User: A tryptophan juts from a helix at this site on the target, a bacterial DUF433 domain-containing protein. How does a nanobody fit around it?

Target: MNTKGRKPDPPGDWRDRISVDPNVCHGKPCIKGTRIMVSIILDYLSASEPVEEIVRQYPSLTREDIQAAMQYAAWLAHEEEEHPLHSETTV

Starting nanobody: EVKLVESGGGLVQPGGSLRLSCAASGSILSFPNMGWYRQTPGKQRDLVADISRSGSTYYGDSVKGRFTISRDNTKNTVYLQMNSLKPEDTAVYYCYGLTRDSGSYWGQGTQVTVSS

A model of the two together, with the target as the first chain:
């Protein structure tokens, strides 16, 4: 059974909280209703800033918005894993 | 670089159907994600549907079950089949492509009007 840890009511898809609009943040993904780029949130997280500090710096964000930014990055990483994986697959 | 050109919009009666096309001037496989947003005057763009390079699809709640996104990689074209159209589907529909560096490319938009 490949069951990851459980969360009470998983958040929806990152697209529920992140939007792309050419007139907002030069078309980069932003938290809906804000001008806060997903990349800025990820920069804070990669610097090991606690979620509480991120929300303090950007009070319009919710914890769910920050989770959506992480979901976006994870999704993108998976999409970049790419095509048929046969250059070195030996199974 | 890649240009996106929408077509297929128009005037249709409630309950009708339209099929939108988004032709890309280059390979659509260069985009991790492609799809459609729509916009009514005075409102922000709403995500309608998208399809990832791996083929996963996502639909906004208001269109789920009525709209179908698909693509033809050999024609570098993404399609949106819109069935059971309602007046609230009236909007300008924009094709978009999300790039690997989290940028975006956009088409010019095509008007869809659902009115009796």
């Amino acid at each position: 059974m490949n069951t990851k840890g459980r969360k009470p009511d998983p958040p929806g898809d990152w697209r529920d909280r992140i939007s792309v609009d050419p007139n907002v943040c030069h078309g980069k993904p932003c938290i809906k209703g804000t001008r806060i780029m997903v990349s800025i949130i990820l920069d804070y997280l990669s610097a090991s800033e606690p979620v509480e500090e991120i929300v303090r710096q950007y009070p319009s964000l919710t914890r769910e918005d920050i989770q959506a930014a992480m979901q976006y990055a994870a999704w993108l990483a998976h999409e970049e894993e790419e095509h048929p994986l046969h250059s070195e697959t030996t199974v | 670089e890649v240009k996106l050109v929408e077509s297929g919009g128009g005037l249709v009666q409630p309950g009708g159907s339209l099929r939108l096309s988004c032709a890309a001037s280059g390979s659509i496989l260069s985009f991790p994600n492609m799809g459609w947003y729509r916009q009514t005057p005075g409102k922000q763009r709403d995500l309608v549907a998208d399809i990832s390079r791996s083929g996963s699809t996502y639909y906004g709640d208001s269109v789920k079950g009525r709209f179908t996104i698909s693509r033809d990689n050999t024609k570098n074209t993404v399609y949106l089949q819109m069935n059971s159209l309602k007046p609230e589907d009236t909007a300008v529909y924009y094709c978009y492509g999300l790039t690997r560096d989290s940028g975006s490319y956009w088409g010019q938009g095509t008007q869809v009007t659902v009115s009796s």

Advisor: That is target Trp75, met by the binder's CDR1 and CDR3, while CDR2 reaches target Arg15 and Glu79. All structures and outcomes here are computed, not measured. Numbering is sequential along each chain, not by an antibody scheme. Substitutions are always in the binder, and each variant is compared with the baseline, the best design so far.

User: Binder Ser52 hydrogen-bonds to target Glu79, Leu98 lies against target Tyr72 and Trp75, and Ser104 bonds to target Gly27's backbone. What about Ser52→Val, Leu98→Ile and Ser104→Leu?

Advisor: Computed binding falls sharply, with no reliable pose. Losing two hydrogen-bonding hydroxyls may contribute, but the substitutions cannot be separated.

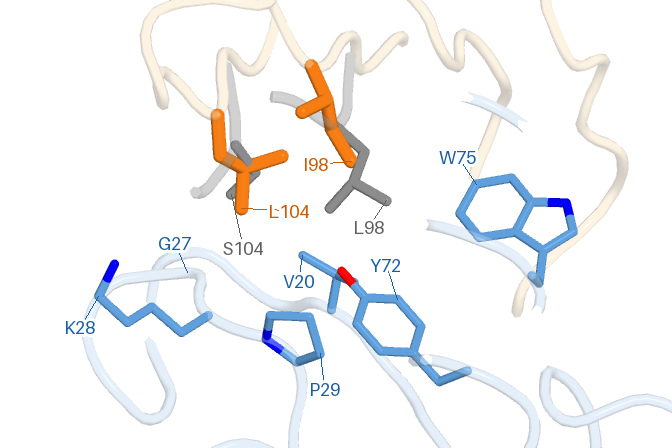
Leu98→Ile and Ser104→Leu overlaid on the earlier pose near target Gly27, Tyr72 and Trp75, with old side chains gray, new ones orange and target residues blue. Each close-up shows one of several predicted models, with close polar atoms joined by dashes; the text counts only contacts that most of the models share.

User: Gly103 grazes target Gly27 and Lys28. What does Gly103→Gln do?

Advisor: The modelled interface improves, making this the baseline. Glutamine only brushes target His26, Gly27 and Lys28, and binder Leu98 leaves Trp75, so the contacts do not explain the gain.

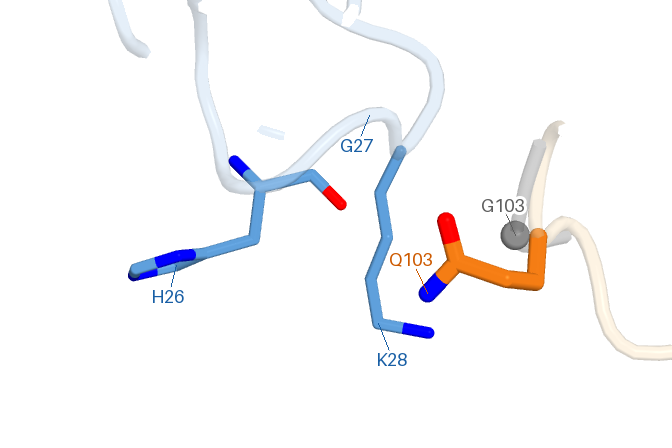
Gly103→Gln beside target His26, Gly27 and Lys28.

User: And Ser52→Asn, at the serine bonded to target Glu79?

Advisor: It is strongly disfavored by the calculation, which cannot settle on a pose. In these surroundings, the larger amide may be unable to replace serine's bond.

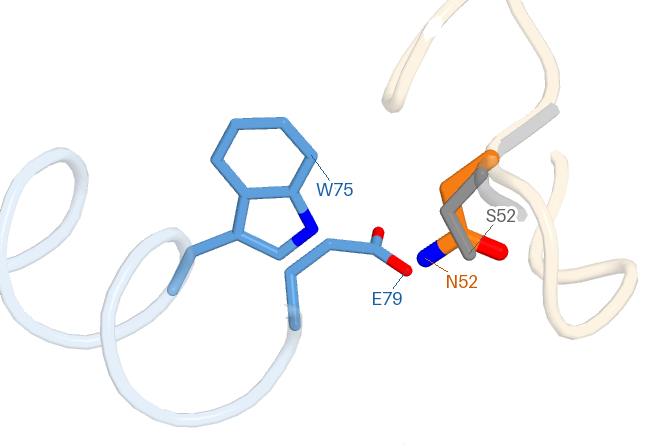
Ser52→Asn near target Trp75 and Glu79.

User: Asp50 forms a salt bridge with target Arg15. How does Asp50→Gln fare?

Advisor: Computed binding drops steeply, and the placement becomes uncertain. Glutamine is longer and neutral, so the lost charge pairing is a likely cause.

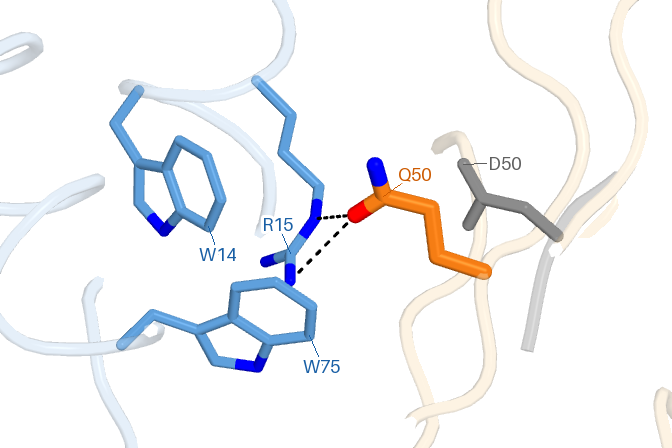
Asp50→Gln near target Trp14, Arg15 and Trp75.

User: Pro32 touches target Trp75, Leu76 and Glu79, while Asn33 touches Trp75 and now bonds to Arg15. What about Pro32→Ile with Asn33→Ala?

Advisor: The pair is predicted to strengthen binding and is carried forward. Ile32 keeps proline's partners, Ala33 keeps Trp75 without the Arg15 bond, and binder Gln103 gains a bond to target Lys28. Nonpolar side chains may suit this hydrophobic patch, though neither substitution is isolated.

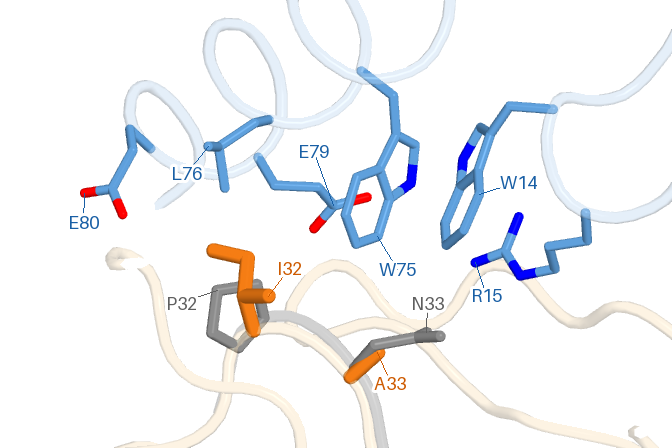
Pro32→Ile and Asn33→Ala near target Arg15, Trp75, Leu76 and Glu79.

User: Ser52 contacts target Trp75 and Glu79. Tyr58 rests on target Asp13 and Arg15 and bonds to Asp16. Ser102 touches target Pro29 and bonds to Tyr72. What follows from Ser52→Asn, Tyr58→Gly and Ser102→Trp?

Advisor: Computed binding goes up, giving a new baseline. The pose shifts, and Trp102 nestles among target Pro29, Val38, Leu42, Tyr72, Ala73 and Leu76. Asn52 bonds to Trp75's backbone, while Gly58 only skims Arg15.

Filling that hydrophobic pocket plausibly helps, although the three share the credit. Asn52 was disfavored alone, so its effect seems to depend on its surroundings.

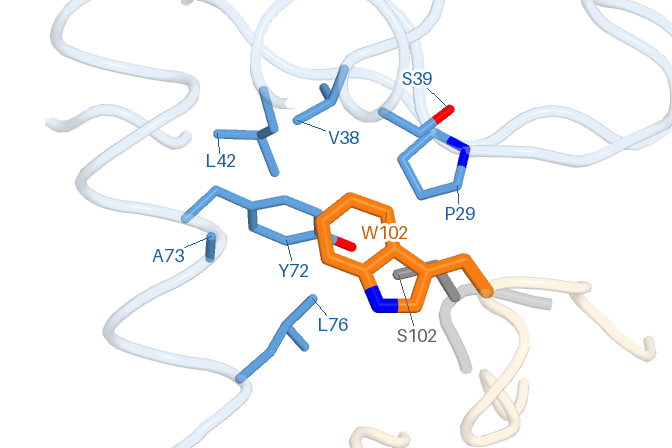
Ser102→Trp among target Pro29, Val38, Leu42, Tyr72, Ala73 and Leu76.

User: Ser54 sits against target His78 and Glu79. What about Ser54→Asp?

Advisor: It is predicted to be very harmful, leaving no dependable pose. The new carboxylate is probably repelled by target Glu79 and nearby Glu80.

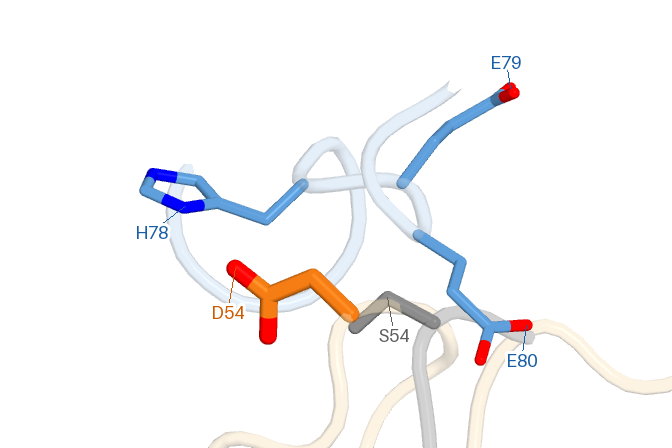
Ser54→Asp near target His78, Glu79 and Glu80.

User: Asp101 bonds through its backbone to target Lys28. What happens with Asp101→Ser?

Advisor: It is predicted to be harmless, but brings no gain and is not kept. The bond survives, presumably because it needs no particular side chain.

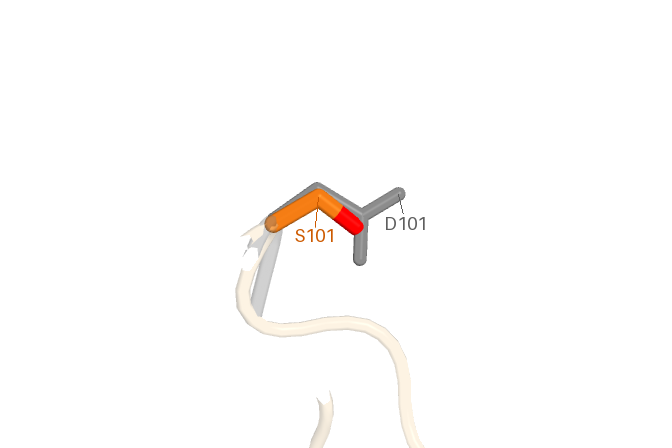
Asp101→Ser, with no target residue close enough to be drawn.

User: Arg53 pairs with target Glu79 and touches Val91, Ser54 meets target His78 and Glu79, and Ser104 bonds twice to target Gly27. What about Arg53→Asp, Ser54→Leu and Ser104→Gly?

Advisor: The modelled interface deteriorates greatly. In a shifted pose, Leu54 lies along target Ala77, His78 and Glu79, but Asp53 makes no salt bridge and Gly104 loses the Gly27 bonds. Binder Tyr37 also loses its bond to target Val20. Reversing a charge near glutamates may be part of the cost.

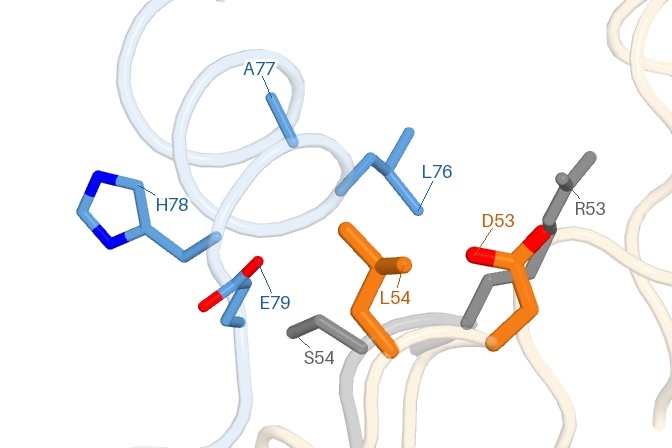
Ser54→Leu and Arg53→Asp near target Leu76, Ala77, His78 and Glu79, with the old binder overlaid on the new pose.

User: Leu29 has no stable contact, Gly58 skims target Arg15, and Leu98 now touches target Pro29 and Leu76. How do Leu29→Gly, Gly58→Ala and Leu98→Phe fare?

Advisor: They are predicted to weaken binding greatly, and no trustworthy pose emerges. Phenylalanine may crowd the pocket beside binder Trp102, but the other substitutions could disturb their loops.

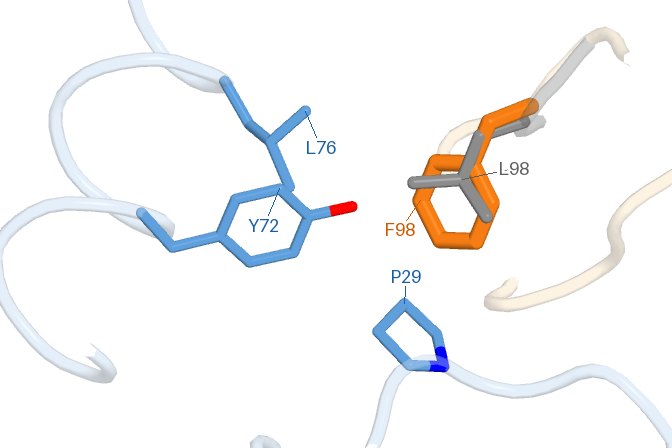
Leu98→Phe overlaid on the earlier pose near target Pro29, Tyr72 and Leu76.

User: Ser27 makes no lasting contact, and Ser56 hydrogen-bonds to target Trp75. What about Ser27→Leu with Ser56→Asn?

Advisor: Computed binding is about level, so the baseline stays. Leu27 remains off the interface, and Asn56 keeps the bond while leaning on Trp75. Either small polar side chain seems adequate there.

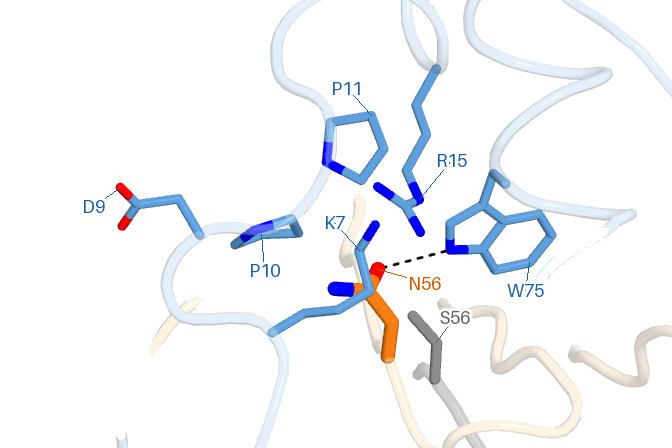
Ser56→Asn near target Pro10, Pro11, Arg15 and Trp75.

User: Leu29 is clear of the target, Ala33 touches target Trp75, and Tyr59 grazes target Arg15. What of Leu29→Tyr, Ala33→Gln and Tyr59→Ser?

Advisor: The calculation is indifferent, and none is kept. Gln33 bonds to target Tyr72 and touches Trp75 and Leu76, while the other two stay peripheral. Extra contacts need not improve a prediction, perhaps because burying a polar group has a cost.

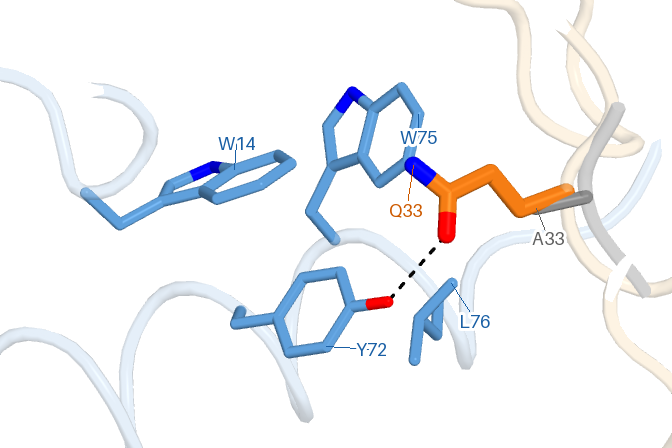
Ala33→Gln near target Tyr72, Trp75 and Leu76.

User: Gln103 now bonds to target His26's backbone. And Gln103→Thr?

Advisor: Predicted binding hardly moves, so glutamine stays. Threonine bonds to target Lys28 instead, and binder Arg100 gains a salt bridge to Glu79 as Ser104 loses one Gly27 bond. These exchanges may cancel.

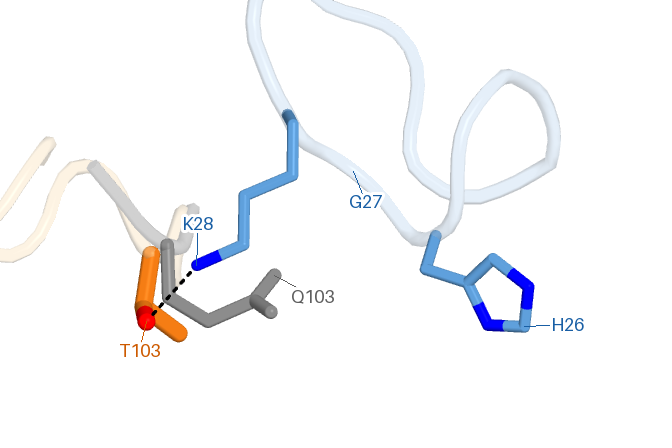
Gln103→Thr beside target His26, Gly27 and Lys28.

User: Arg53 pairs with target Glu79, Trp102 fills the pocket, and Ser104 holds target Gly27. What about Arg53→Tyr, Trp102→Thr and Ser104→Trp?

Advisor: Computed binding goes far down, without a credible pose. A salt bridge, the pocket's ring and a hydroxyl all go at once, and any could be responsible.

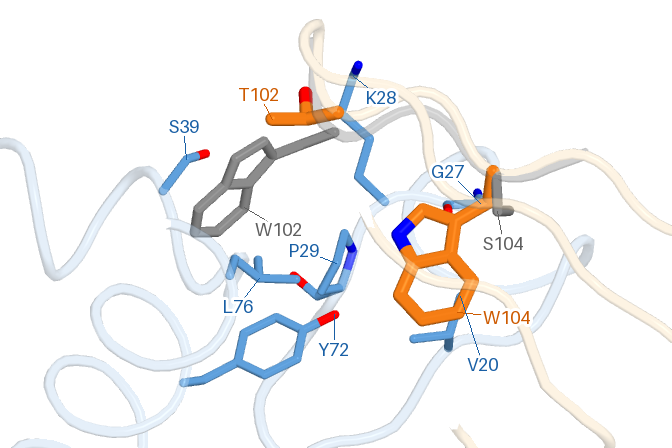
Trp102→Thr and Ser104→Trp overlaid on the earlier pose near target Gly27, Pro29, Tyr72 and Leu76.

User: Tyr96 rests on target Val20, and Leu98 on target Pro29 and Leu76. What do Tyr96→Asn and Leu98→Phe do?

Advisor: The pair is heavily disfavored by the calculation. The binder shifts, Asn96 scarcely reaches Val20, and Phe98 keeps only Pro29. Binder Tyr37 loses its Val20 bond, and Trp102 loses target Val38. This suggests a poorer hydrophobic fit, though phenylalanine is never tested alone.

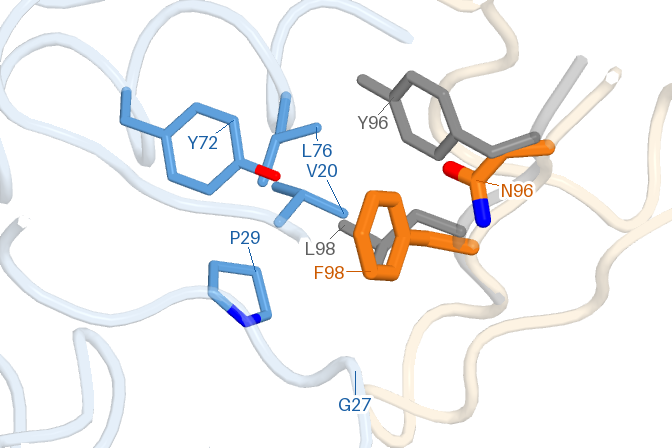
Leu98→Phe and Tyr96→Asn near target Val20, Pro29 and Leu76.

User: Asn52 touches target Trp75 and bonds to its backbone. What about Asn52→Gln?

Advisor: It is predicted to weaken binding severely, with the pose unresolved. The amide is the same, so one extra carbon probably misplaces it.

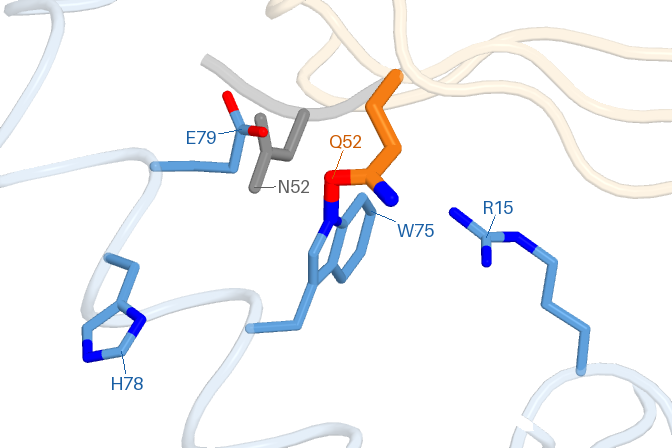
Asn52→Gln near target Trp75, His78 and Glu79.

User: Ser30 brushes target Val91, and Ser104 bonds to target Gly27. How about Ser30→Ala with Ser104→Leu?

Advisor: Computed binding goes down. Ala30 has no stable contact, while Leu104 touches target Val20, Lys28 and Pro29 but loses both Gly27 bonds. Binder Tyr37 and Asp101 lose hydrogen bonds too, so the added bulk likely unsettles this edge.

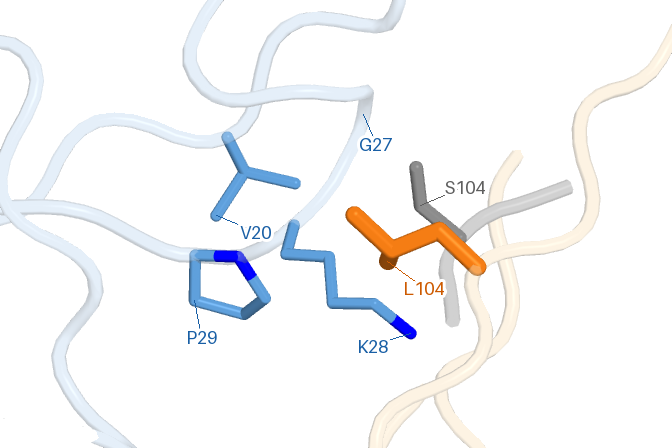
Ser104→Leu near target Val20, Gly27, Lys28 and Pro29.

User: Ala33 touches target Trp75, Asp50 pairs with target Arg15, and Arg53 with target Glu79. What about Ala33→Lys, Asp50→Ser and Arg53→His?

Advisor: The modelled interface deteriorates drastically, with no convincing placement. Both salt-bridging side chains are replaced and a charge arrives by a hydrophobic patch, so the blame cannot be divided.

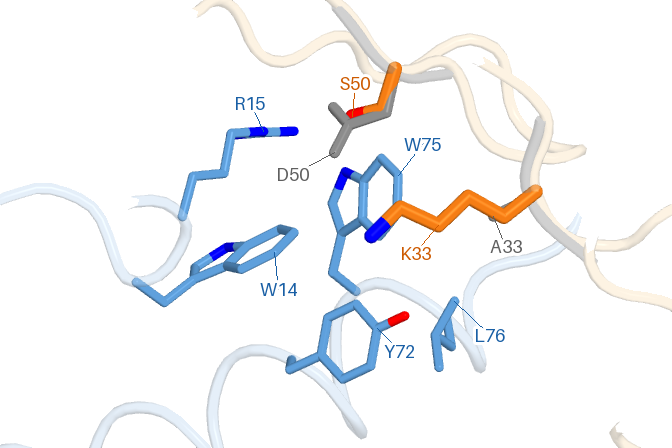
Ala33→Lys and Asp50→Ser overlaid on the earlier pose near target Arg15, Tyr72 and Trp75.

User: Which design comes out best, and what does this target want?

Advisor: The best carries Pro32→Ile, Asn33→Ala, Ser52→Asn, Tyr58→Gly, Ser102→Trp and Gly103→Gln. Its modelled interface is confident and far better than the start's.

Final nanobody: EVKLVESGGGLVQPGGSLRLSCAASGSILSFIAMGWYRQTPGKQRDLVADINRSGSTGYGDSVKGRFTISRDNTKNTVYLQMNSLKPEDTAVYYCYGLTRDWQSYWGQGTQVTVSS

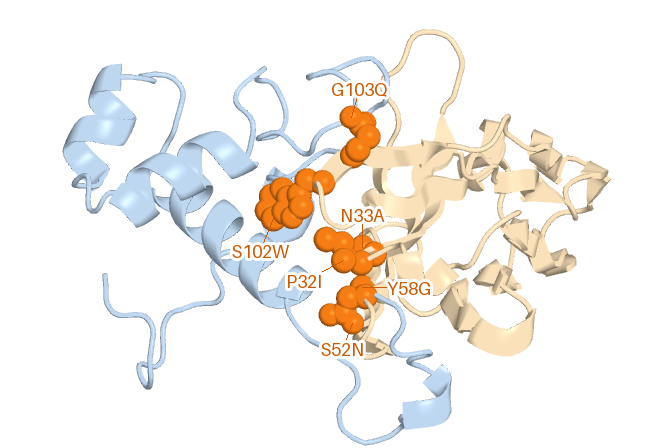
The whole final complex, target pale blue and binder pale orange, with side chains that differ from the start as orange spheres.

The predictions favor a hydrophobic center: binder Trp102 in the pocket around target Val38, Leu42 and Tyr72, with Leu98 and Ile32 against Leu76, and Ala33 against Trp75. Binder Tyr37, Tyr96 and Trp106 cover target Val20.

Around it they favor complementary charges, binder Asp50 for target Arg15 and Arg53 for Glu79. They also favor short hydrogen-bonding side chains: Ser104 for target Gly27 and, in the final surroundings, Asn52 for Trp75's backbone. Binder positions 56, 101 and 103 accept other small polar residues.

The clearest things to avoid are neutralizing Asp50, lengthening Asn52 and placing an acid at binder position 54. Replacing Arg53, Leu98 or Ser104 is also disfavored, though only seen in combinations.